Client: The target is molybdopterin-guanine dinucleotide biosynthesis protein B from Alphaproteobacteria. The site spans a helix, the start of the chain and nearby loops, and the binder is a nanobody, numbered sequentially along its chain.

Target: MKIIGVVGWKNSGKTTLIEKLINEFNNRSLTVSTIKHSHHNFSVDKHGSDSFRHFNAGTKETILTSEKKWVKFSRQSGDSKVNLPYLITQITPVDIVIVEGFKDSDHTKVEVVDSLSERKPLYETDRTICGLIINQQKIQNSALPQFERDDVKKICDFIEEKIGII

Starting binder: QVQLVESGGGLVQPGGSLRLSCAASGFTFSKYLMNWYRQVPGQGLEWVTSILYEGYTNYADSVKGRFTVSRDNPKSTVSLQMNSLKPEDTGVYYCMAWSMGPFSAEHWGQGTQVTVSS

Modelled complex:
Amino acid sequence: MKIIGVVGWKNSGKTTLIEKLINEFNNRSLTVSTIKHSHHNFSVDKHGSDSFRHFNAGTKETILTSEKKWVKFSRQSGDSKVNLPYLITQITPVDIVIVEGFKDSDHTKVEVVDSLSERKPLYETDRTICGLIINQQKIQNSALPQFERDDVKKICDFIEEKIGII
Amino acid sequence: QVQLVESGGGLVQPGGSLRLSCAASGFTFSKYLMNWYRQVPGQGLEWVTSILYEGYTNYADSVKGRFTVSRDNPKSTVSLQMNSLKPEDTGVYYCMAWSMGPFSAEHWGQGTQVTVSS
């Protein structure tokens, strides 16, 4: 099982890139799972559903299951440190785990660079970033490999080589 | 330099128990997620269980409730207690050490044979 991070500032296009990467890796017959860190309050349950109401009433865990899939909503309540190693332990092994966010963890990452952002790019201070995903304009002050966002096949080739997929 | 050595395999009757051991050397044991895999005859490599440094575990559905993984970090060992063994559990059991980063790494043992037969 191999790991690649996808990082970048808010609205940089990380999620769109990750969707395309998942599709391309699946086309290569590689199994893929994802882990996403969110700094914001989030809900993946339908607002006002029965399970939404169960969880908001204060359950420690709520399980929603159907014929094809299931989900567990688990409340963080202080006893375990939820970090990337822990979350990886909770995944059934696959060929590739794509990690969106967790920019402070030491796994190898690519950065989606937004040329319109006034925020300092992460690659300037984060040595775990091994490649840049750009939109039309090459970054002049970096020696890192750079790839156009739409060149998904080349990005996947680079990732497989970098993380050592045989 | 890196070594993983499995032991404790053997022949056992259905419903019996075995305890496998994996001795690790040549790396920082506390940085590794420890795993058991098995090669079942006529099938591919199958994940069995994982254990993180802090003791968090995960199990394949086929072994949950019957198998228990543990680790002794000071001794750099991982153990797999296998109870209520079935003929379907027959295979070569491999210890595997996995680390996340900066590049994920895998270290494999040579395996130990488990045979469940009457």
């Amino acid at each position: 099982m191999k790991i690649i991070g996808v990082v970048g500032w808010k609205n940089s296009g990380k999620t769109t890139l990750i969707e395309k990467l998942i599709n391309e890796f699946n086309n290569r017959s590689l199994t893929v799972s994802t882990i996403k860190h969110s700094h914001h309050n989030f809900s993946v349950d339908k607002h006002g559903s029965d399970s939404f109401r169960h969880f908001n009433a204060g359950t420690k865990e709520t399980i929603l299951t159907s014929e094809k899939k299931w989900v567990k909503f688990s409340r963080q309540s202080g006893d375990s440190k939820v970090n990337l190693p822990y979350l990886i332990t909770q995944i059934t092994p696959v060929d590739i785990v794509i990690v969106e966010g967790f920019k402070d963890s030491d796994h190898t990452k690519v950065e989606v660079v937004d040329s319109l952002s006034e925020r300092k790019p992460l690659y300037e201070t984060d040595r775990t970033i091994c490649g840049l995903i750009i939109n039309q304009q090459k970054i002049q002050n970096s020696a890192l490999p750079q790839f156009e966002r739409d060149d998904v096949k080349k990005i996947c080739d680079f990732i497989e080589e970098k993380i050592g997929i045989i | 330099q890196v070594q993983l050595v499995e032991s404790g395999g053997g022949l056992v009757q259905p419903g019996g128990s075995l305890r496998l051991s994996c001795a690790a050397s040549g790396f920082t044991f506390s940085k590794y997620l420890m795993n058991w895999y098995r090669q079942v005859p006529g099938q591919g490599l199958e994940w069995v269980t994982s254990i993180l440094y802090e003791g968090y575990t995960n199990y394949a559905d086929s072994v949950k409730g019957r198998f228990t993984v543990s680790r002794d970090n000071p001794k750099s060992t991982v153990s797999l207690q296998m109870n209520s063994l079935k003929p379907e559990d027959t295979g070569v059991y491999y210890c595997m050490a996995w680390s996340m980063g900066p590049f994920s790494a895998e270290h494999w043992g040579q395996g130990t044979q488990v045979t469940v037969s009457s």

Consultant: Every structure here, and every gain, loss or tie, is computed rather than measured. Mutated positions are the binder's, and the residues they touch are the target's.

Client: The first candidate is Y56->V/T57->Y/F103->G. In CDR2, Y56 rests on Y86 and T57 grazes T89 and Q90. In CDR3, F103 lies against T108 and K162. How does the interaction change?

Consultant: It is predicted to strengthen, so all three mutations carry forward. V56 covers Y86 and T89, Y57's backbone hydrogen-bonds to Q90, and G103's to K2 and T108. Binder N58 and S104 gain hydrogen bonds, while P102 loses those to T108. Glycine may let the loop settle closer, but no mutation can be credited alone.

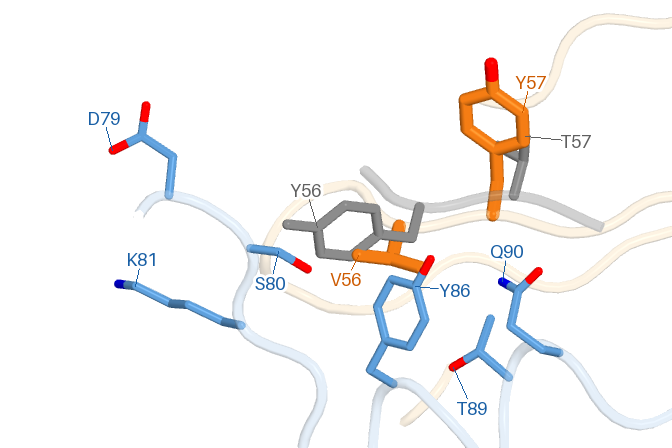
Y56->V/T57->Y near target Y86, T89 and Q90, with old side chains gray, new ones orange and target residues blue. Dashes in these pictures mark polar contacts in a single prediction; some don't hold up in repeat predictions, and the text doesn't count them.

Client: S50 in CDR2 only brushes T89. Does binding shift with S50->G?

Consultant: Predicted binding shifts downward from the best design so far. G50 still brushes T89, and binder L52 now packs there, so the contacts don't explain the loss.

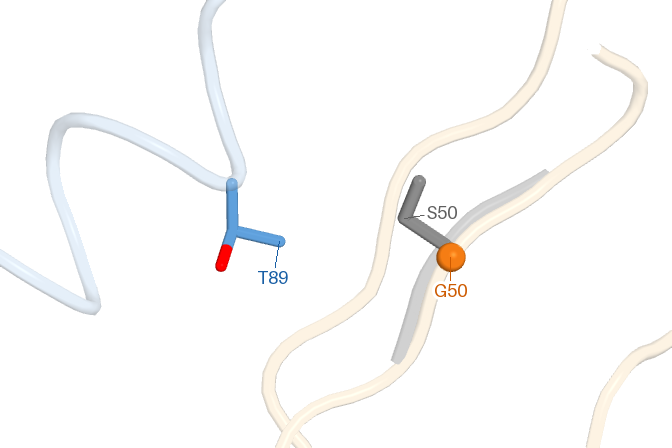
S50->G beside target T89.

Client: L33 in CDR1 packs against T89. Is binding lost with L33->N?

Consultant: Yes, predicted binding declines sharply, and no reliable pose emerges. Leucine probably covers threonine's methyl group in a way that shorter, polar asparagine cannot.

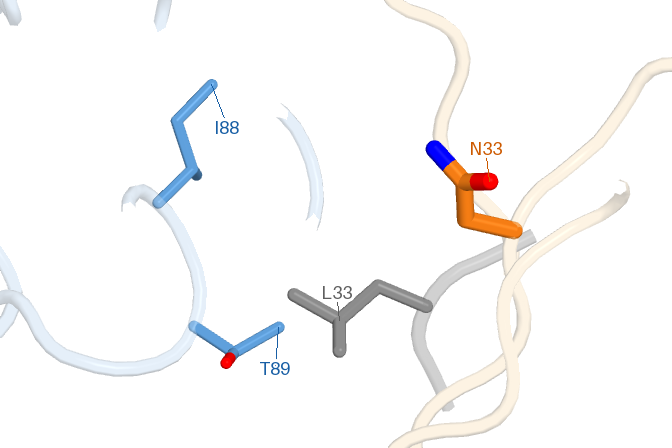
L33->N with target I88 and T89.

Client: W98 in CDR3 sits against M1, I3 and I88 and hydrogen-bonds to M1's backbone. Is W98->G an upgrade?

Consultant: No, a large predicted downgrade, with the binder's placement uncertain. Glycine removes both the ring and its hydrogen-bond donor, presumably leaving that hydrophobic patch uncovered.

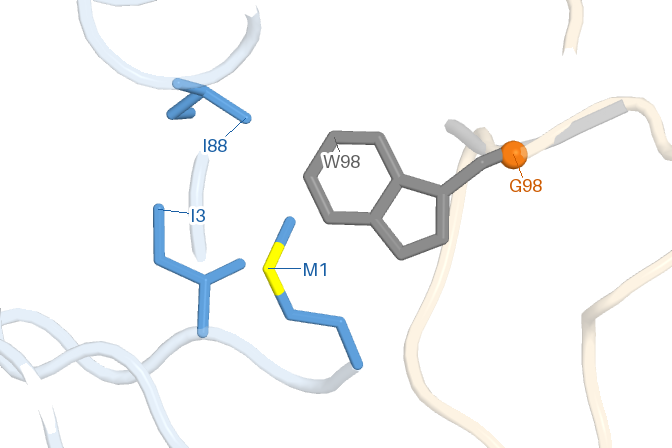
W98->G laid onto the earlier pose, with target M1, I3 and I88.

Client: In CDR3, G101 grazes target D106, P102 grazes that residue and T108, and E106 hydrogen-bonds to M1's backbone. Is the binder worse after G101->K/P102->N/E106->D?

Consultant: No, it is predicted to bind better, and becomes the best design so far. K101 packs against target D106 and forms a salt bridge with it. N102 only skims T108, the binder's D106 only skims K2, and binder M100 loses contact with I88. The charge pairing may help, though it isn't tested alone.

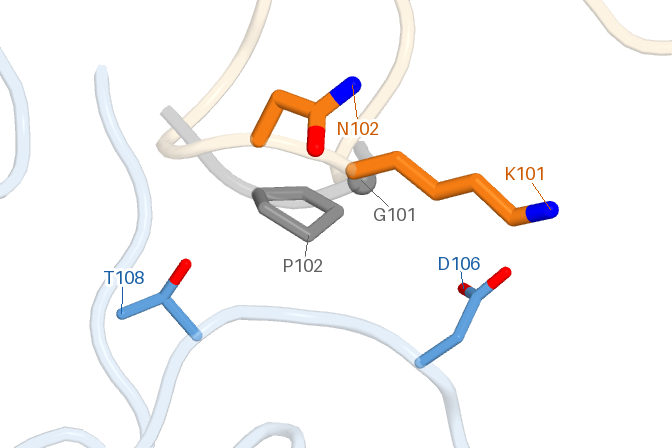
G101->K/P102->N near target D106 and T108.

Client: G103's backbone hydrogen-bonds to T108. What does G103->N do to the interaction?

Consultant: It greatly weakens it in the prediction, leaving no dependable pose. A side chain here may hinder the loop's close approach to T108.

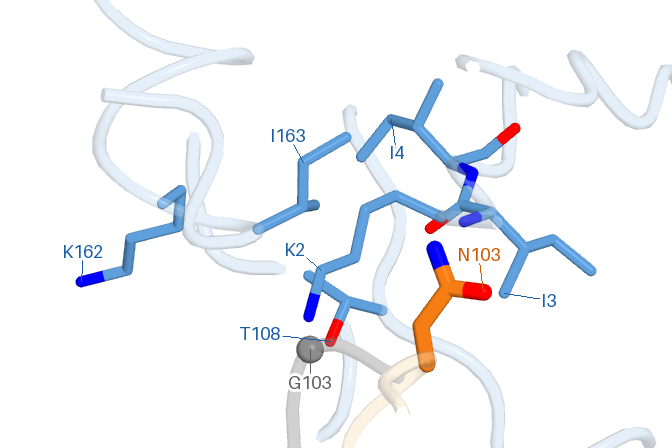
G103->N laid onto the earlier pose, near target I3, T108 and K162.

Client: V56 covers Y86 and T89, N58 in CDR2 hydrogen-bonds to the backbone of T89 and Q90, and G103 bonds to T108. Which way does binding move with V56->F/N58->S/G103->A?

Consultant: Steeply downward, as modelled, without a convincing pose. Serine may be too short for asparagine's bonds, but either added side-chain bulk could also be responsible.

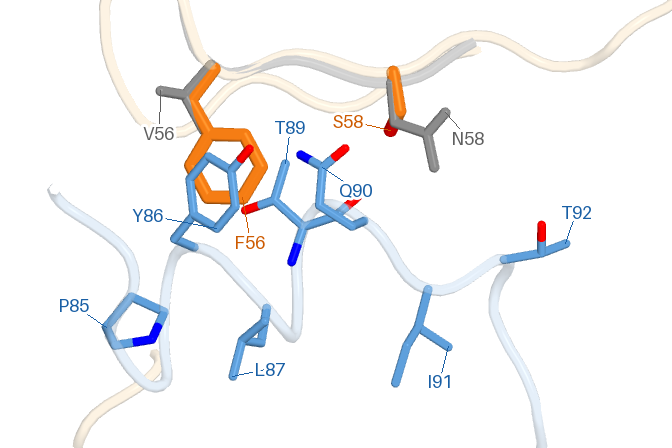
V56->F/N58->S laid onto the earlier pose, near target Y86, T89 and Q90.

Client: L33 rests on T89, Y53 in CDR2 brushes K81 and Y86, and G103 bonds to T108. Does L33->V/Y53->F/G103->N cost binding?

Consultant: Yes, predicted binding falls heavily and the pose is unresolved. G103->N does that alone, so this says little about the other two.

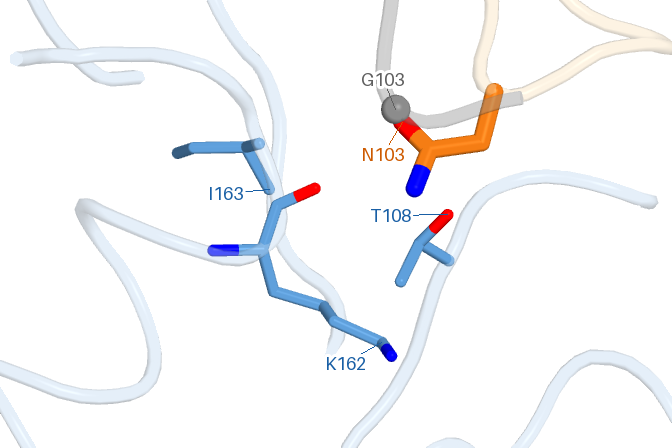
G103->N laid onto the earlier pose, with target T108, K162 and I163.

Client: G103 bonds to T108. Neighboring S104 packs on K2 and hydrogen-bonds to K2 and I3, while binder D106 skims K2. Is G103->L/S104->N/D106->I an improvement?

Consultant: No, a major predicted step down, with no trustworthy pose. Larger residues at 103 and 104 may crowd the target's first strand.

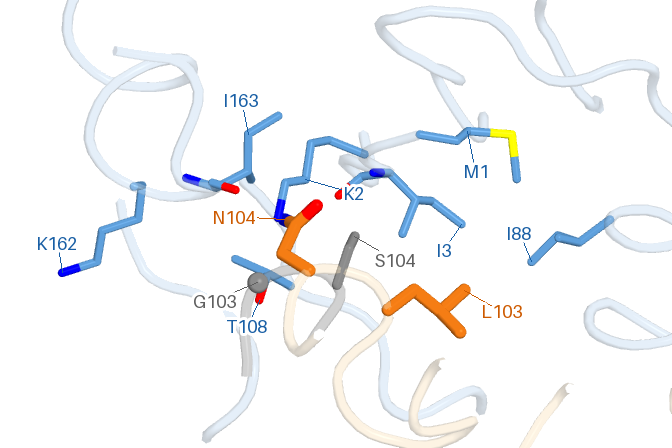
G103->L/S104->N laid onto the earlier pose, near target K2, I3 and T108.

Client: L52 in CDR2 packs on P85, Y53 brushes K81 and Y86, and S104 holds K2 and I3. Is the binder worse after L52->K/Y53->L/S104->Y?

Consultant: Yes, it is expected to bind far worse, and its position is uncertain. Lysine puts charge by a nonpolar proline and tyrosine may crowd the strand, but the effects can't be separated.

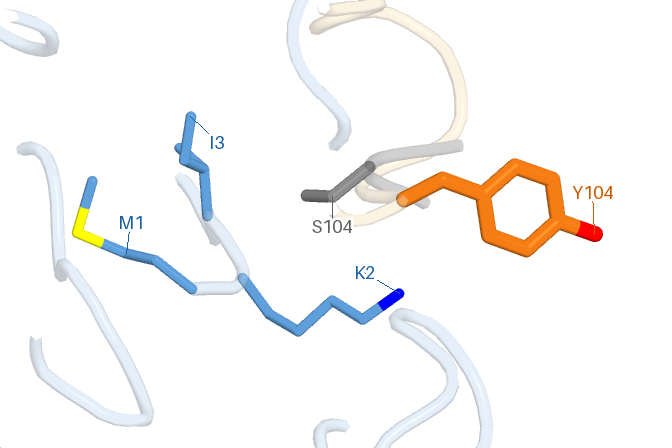
S104->Y with target M1, K2 and I3.

Client: L33 meets T89, S104 meets K2 and I3, and binder D106 skims K2. How does L33->H/S104->I/D106->L alter the interaction?

Consultant: The predicted interaction is much diminished, with no settled pose. Isoleucine lacks serine's hydroxyl and histidine is more polar than leucine, so either could contribute.

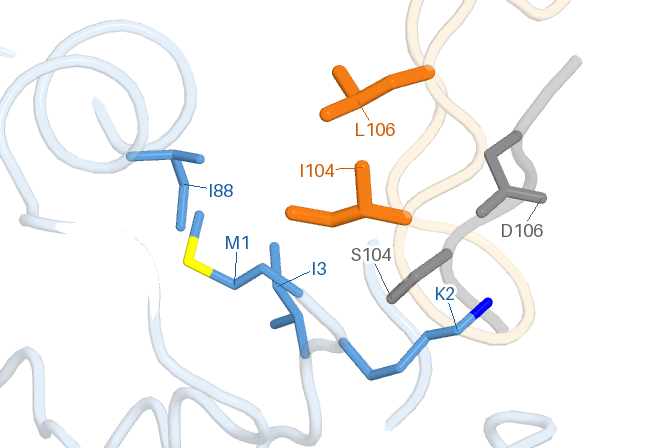
S104->I/D106->L near target M1, K2 and I3.

Client: Y57 now only grazes T89 and Q90. Does binding shift with Y57->W?

Consultant: Predicted binding stays about level, and Y57 is kept. Tryptophan grazes the same residues, suggesting that the extra ring area finds little to cover.

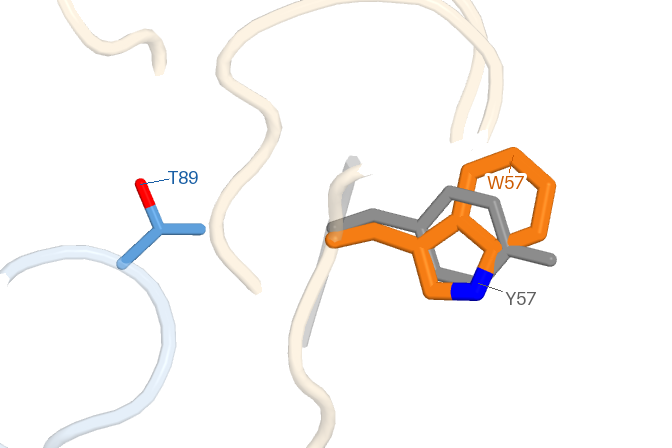
Y57->W beside target T89.

Client: L33 packs on T89, V56 on Y86 and T89, and N58 bonds to the backbone of T89 and Q90. Is binding lost with L33->I/V56->P/N58->D?

Consultant: Yes, the predicted loss is large, and no pose is reliable. Aspartate lacks asparagine's side-chain donor and proline may distort CDR2, though neither is isolated.

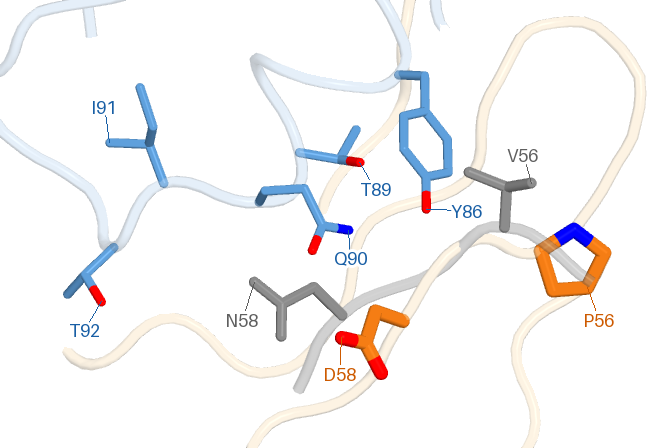
V56->P/N58->D near target Y86, T89 and Q90.

Client: L33 rests on T89, Y53 brushes K81 and Y86, and V56 covers Y86 and T89. Is L33->W/Y53->Q/V56->I an upgrade?

Consultant: No, a severe predicted downgrade, without a clear placement. Tryptophan may be too bulky against the helix, but the other mutations could share the blame.

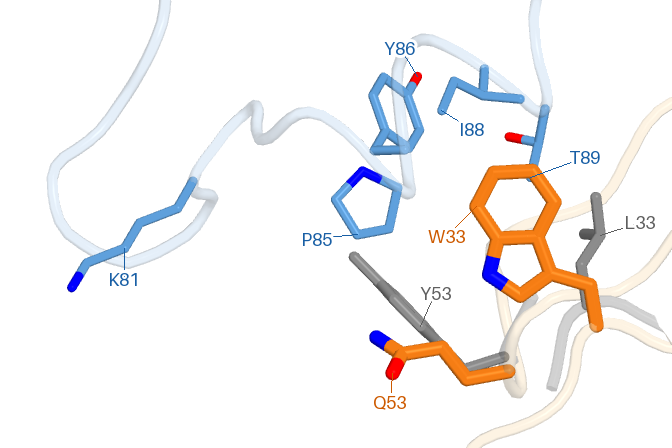
L33->W/Y53->Q near target K81, Y86 and T89.

Client: L33 touches T89, L52 touches P85, and V56 touches Y86 and T89. Does L33->S/L52->Y/V56->L make a worse binder?

Consultant: Yes, much worse by prediction, with the pose in doubt. All three contact the helix, so reshaping them together may spoil the fit.

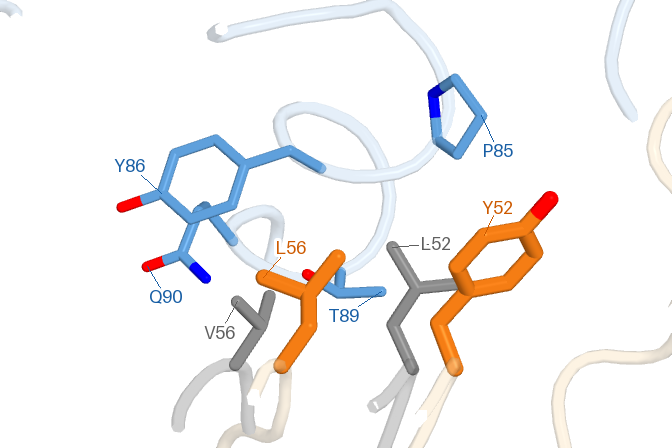
L52->Y/V56->L near target P85, Y86 and T89.

Client: S104 packs on K2, bonds to it through its own backbone, and bonds to I3's backbone. How does S104->G change the interaction?

Consultant: It is predicted to enhance it, making this the best design so far. G104 keeps the backbone bond to K2, and G103 gains a backbone-to-backbone bond with I3. Binder W98 gains packing on M1 and M100 on target D106, although K101's salt bridge goes. Removing the side chain probably lets the loop lie closer to the strand.

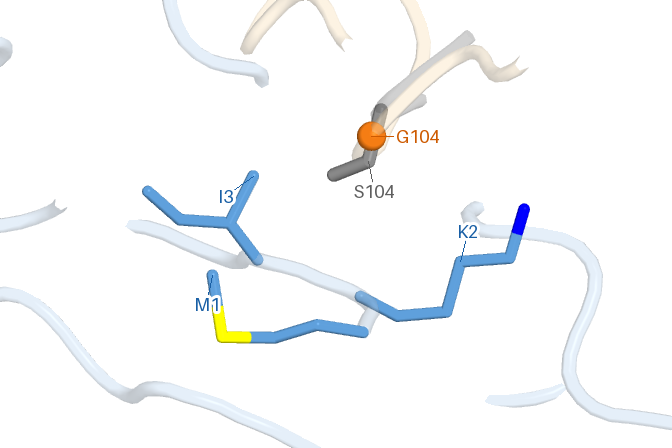
S104->G with target M1, K2 and I3.

Client: G103's backbone now bonds to I3 and T108. How does binding shift with G103->M?

Consultant: Downward, in the prediction. M103 keeps the I3 bond and packs on T108, K162 and I163, but loses the T108 bond. A side chain can evidently fit here, yet its packing seems not to repay the disturbance to the backbone.

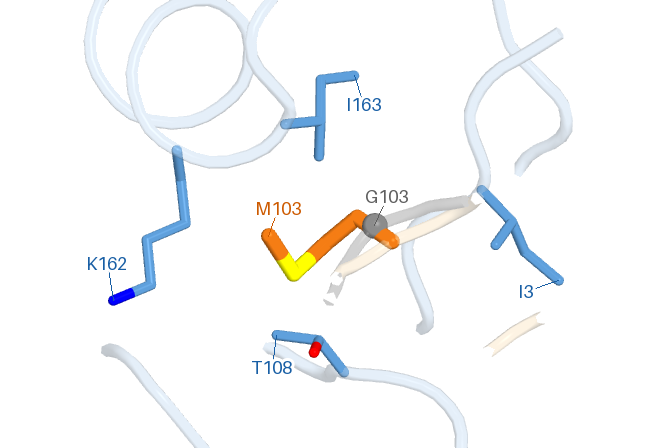
M103 replacing glycine, near target I3, T108, K162 and I163.

Client: Which design is best overall?

Consultant: The one carrying Y56->V/T57->Y/G101->K/P102->N/F103->G/S104->G/E106->D. It is predicted to bind far better than the start, with a confidently modelled interface.

Final binder: QVQLVESGGGLVQPGGSLRLSCAASGFTFSKYLMNWYRQVPGQGLEWVTSILYEGVYNYADSVKGRFTVSRDNPKSTVSLQMNSLKPEDTGVYYCMAWSMKNGGADHWGQGTQVTVSS

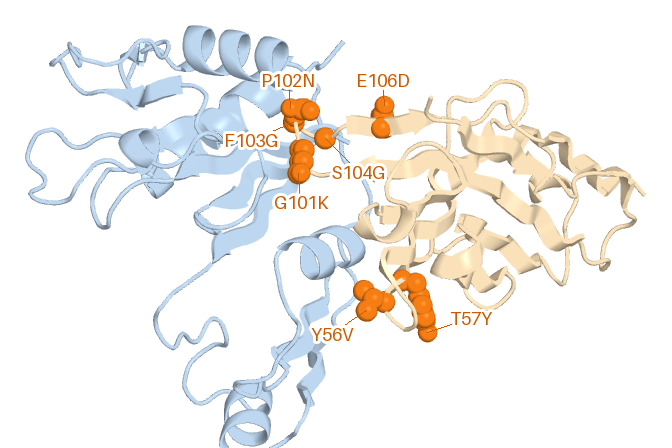
The final complex, with the target pale blue, the binder pale orange and changed side chains as orange spheres.

Client: What does this target want from a binder?

Consultant: Along the helix, the predictions favor nonpolar contacts: binder L33 on T89, L52 on P85 and V56 on Y86 and T89, with N58's amide bonding to the target backbone. Framework W47 rests on T92 and P93. Binder W98 supplies a large ring and donor for M1, I3 and I88, beside M100 on I3, L84 and H107. Of these, only L33 and W98 are tested singly.

At the first strand, they favor glycines at binder 103 and 104, whose backbones bond to K2, I3 and T108. Binder K101 lies against target D106, without needing a salt bridge, and position 57 takes tyrosine or tryptophan. They argue against side chains at 103 and 104, asparagine at 33, and glycine at 50 or 98.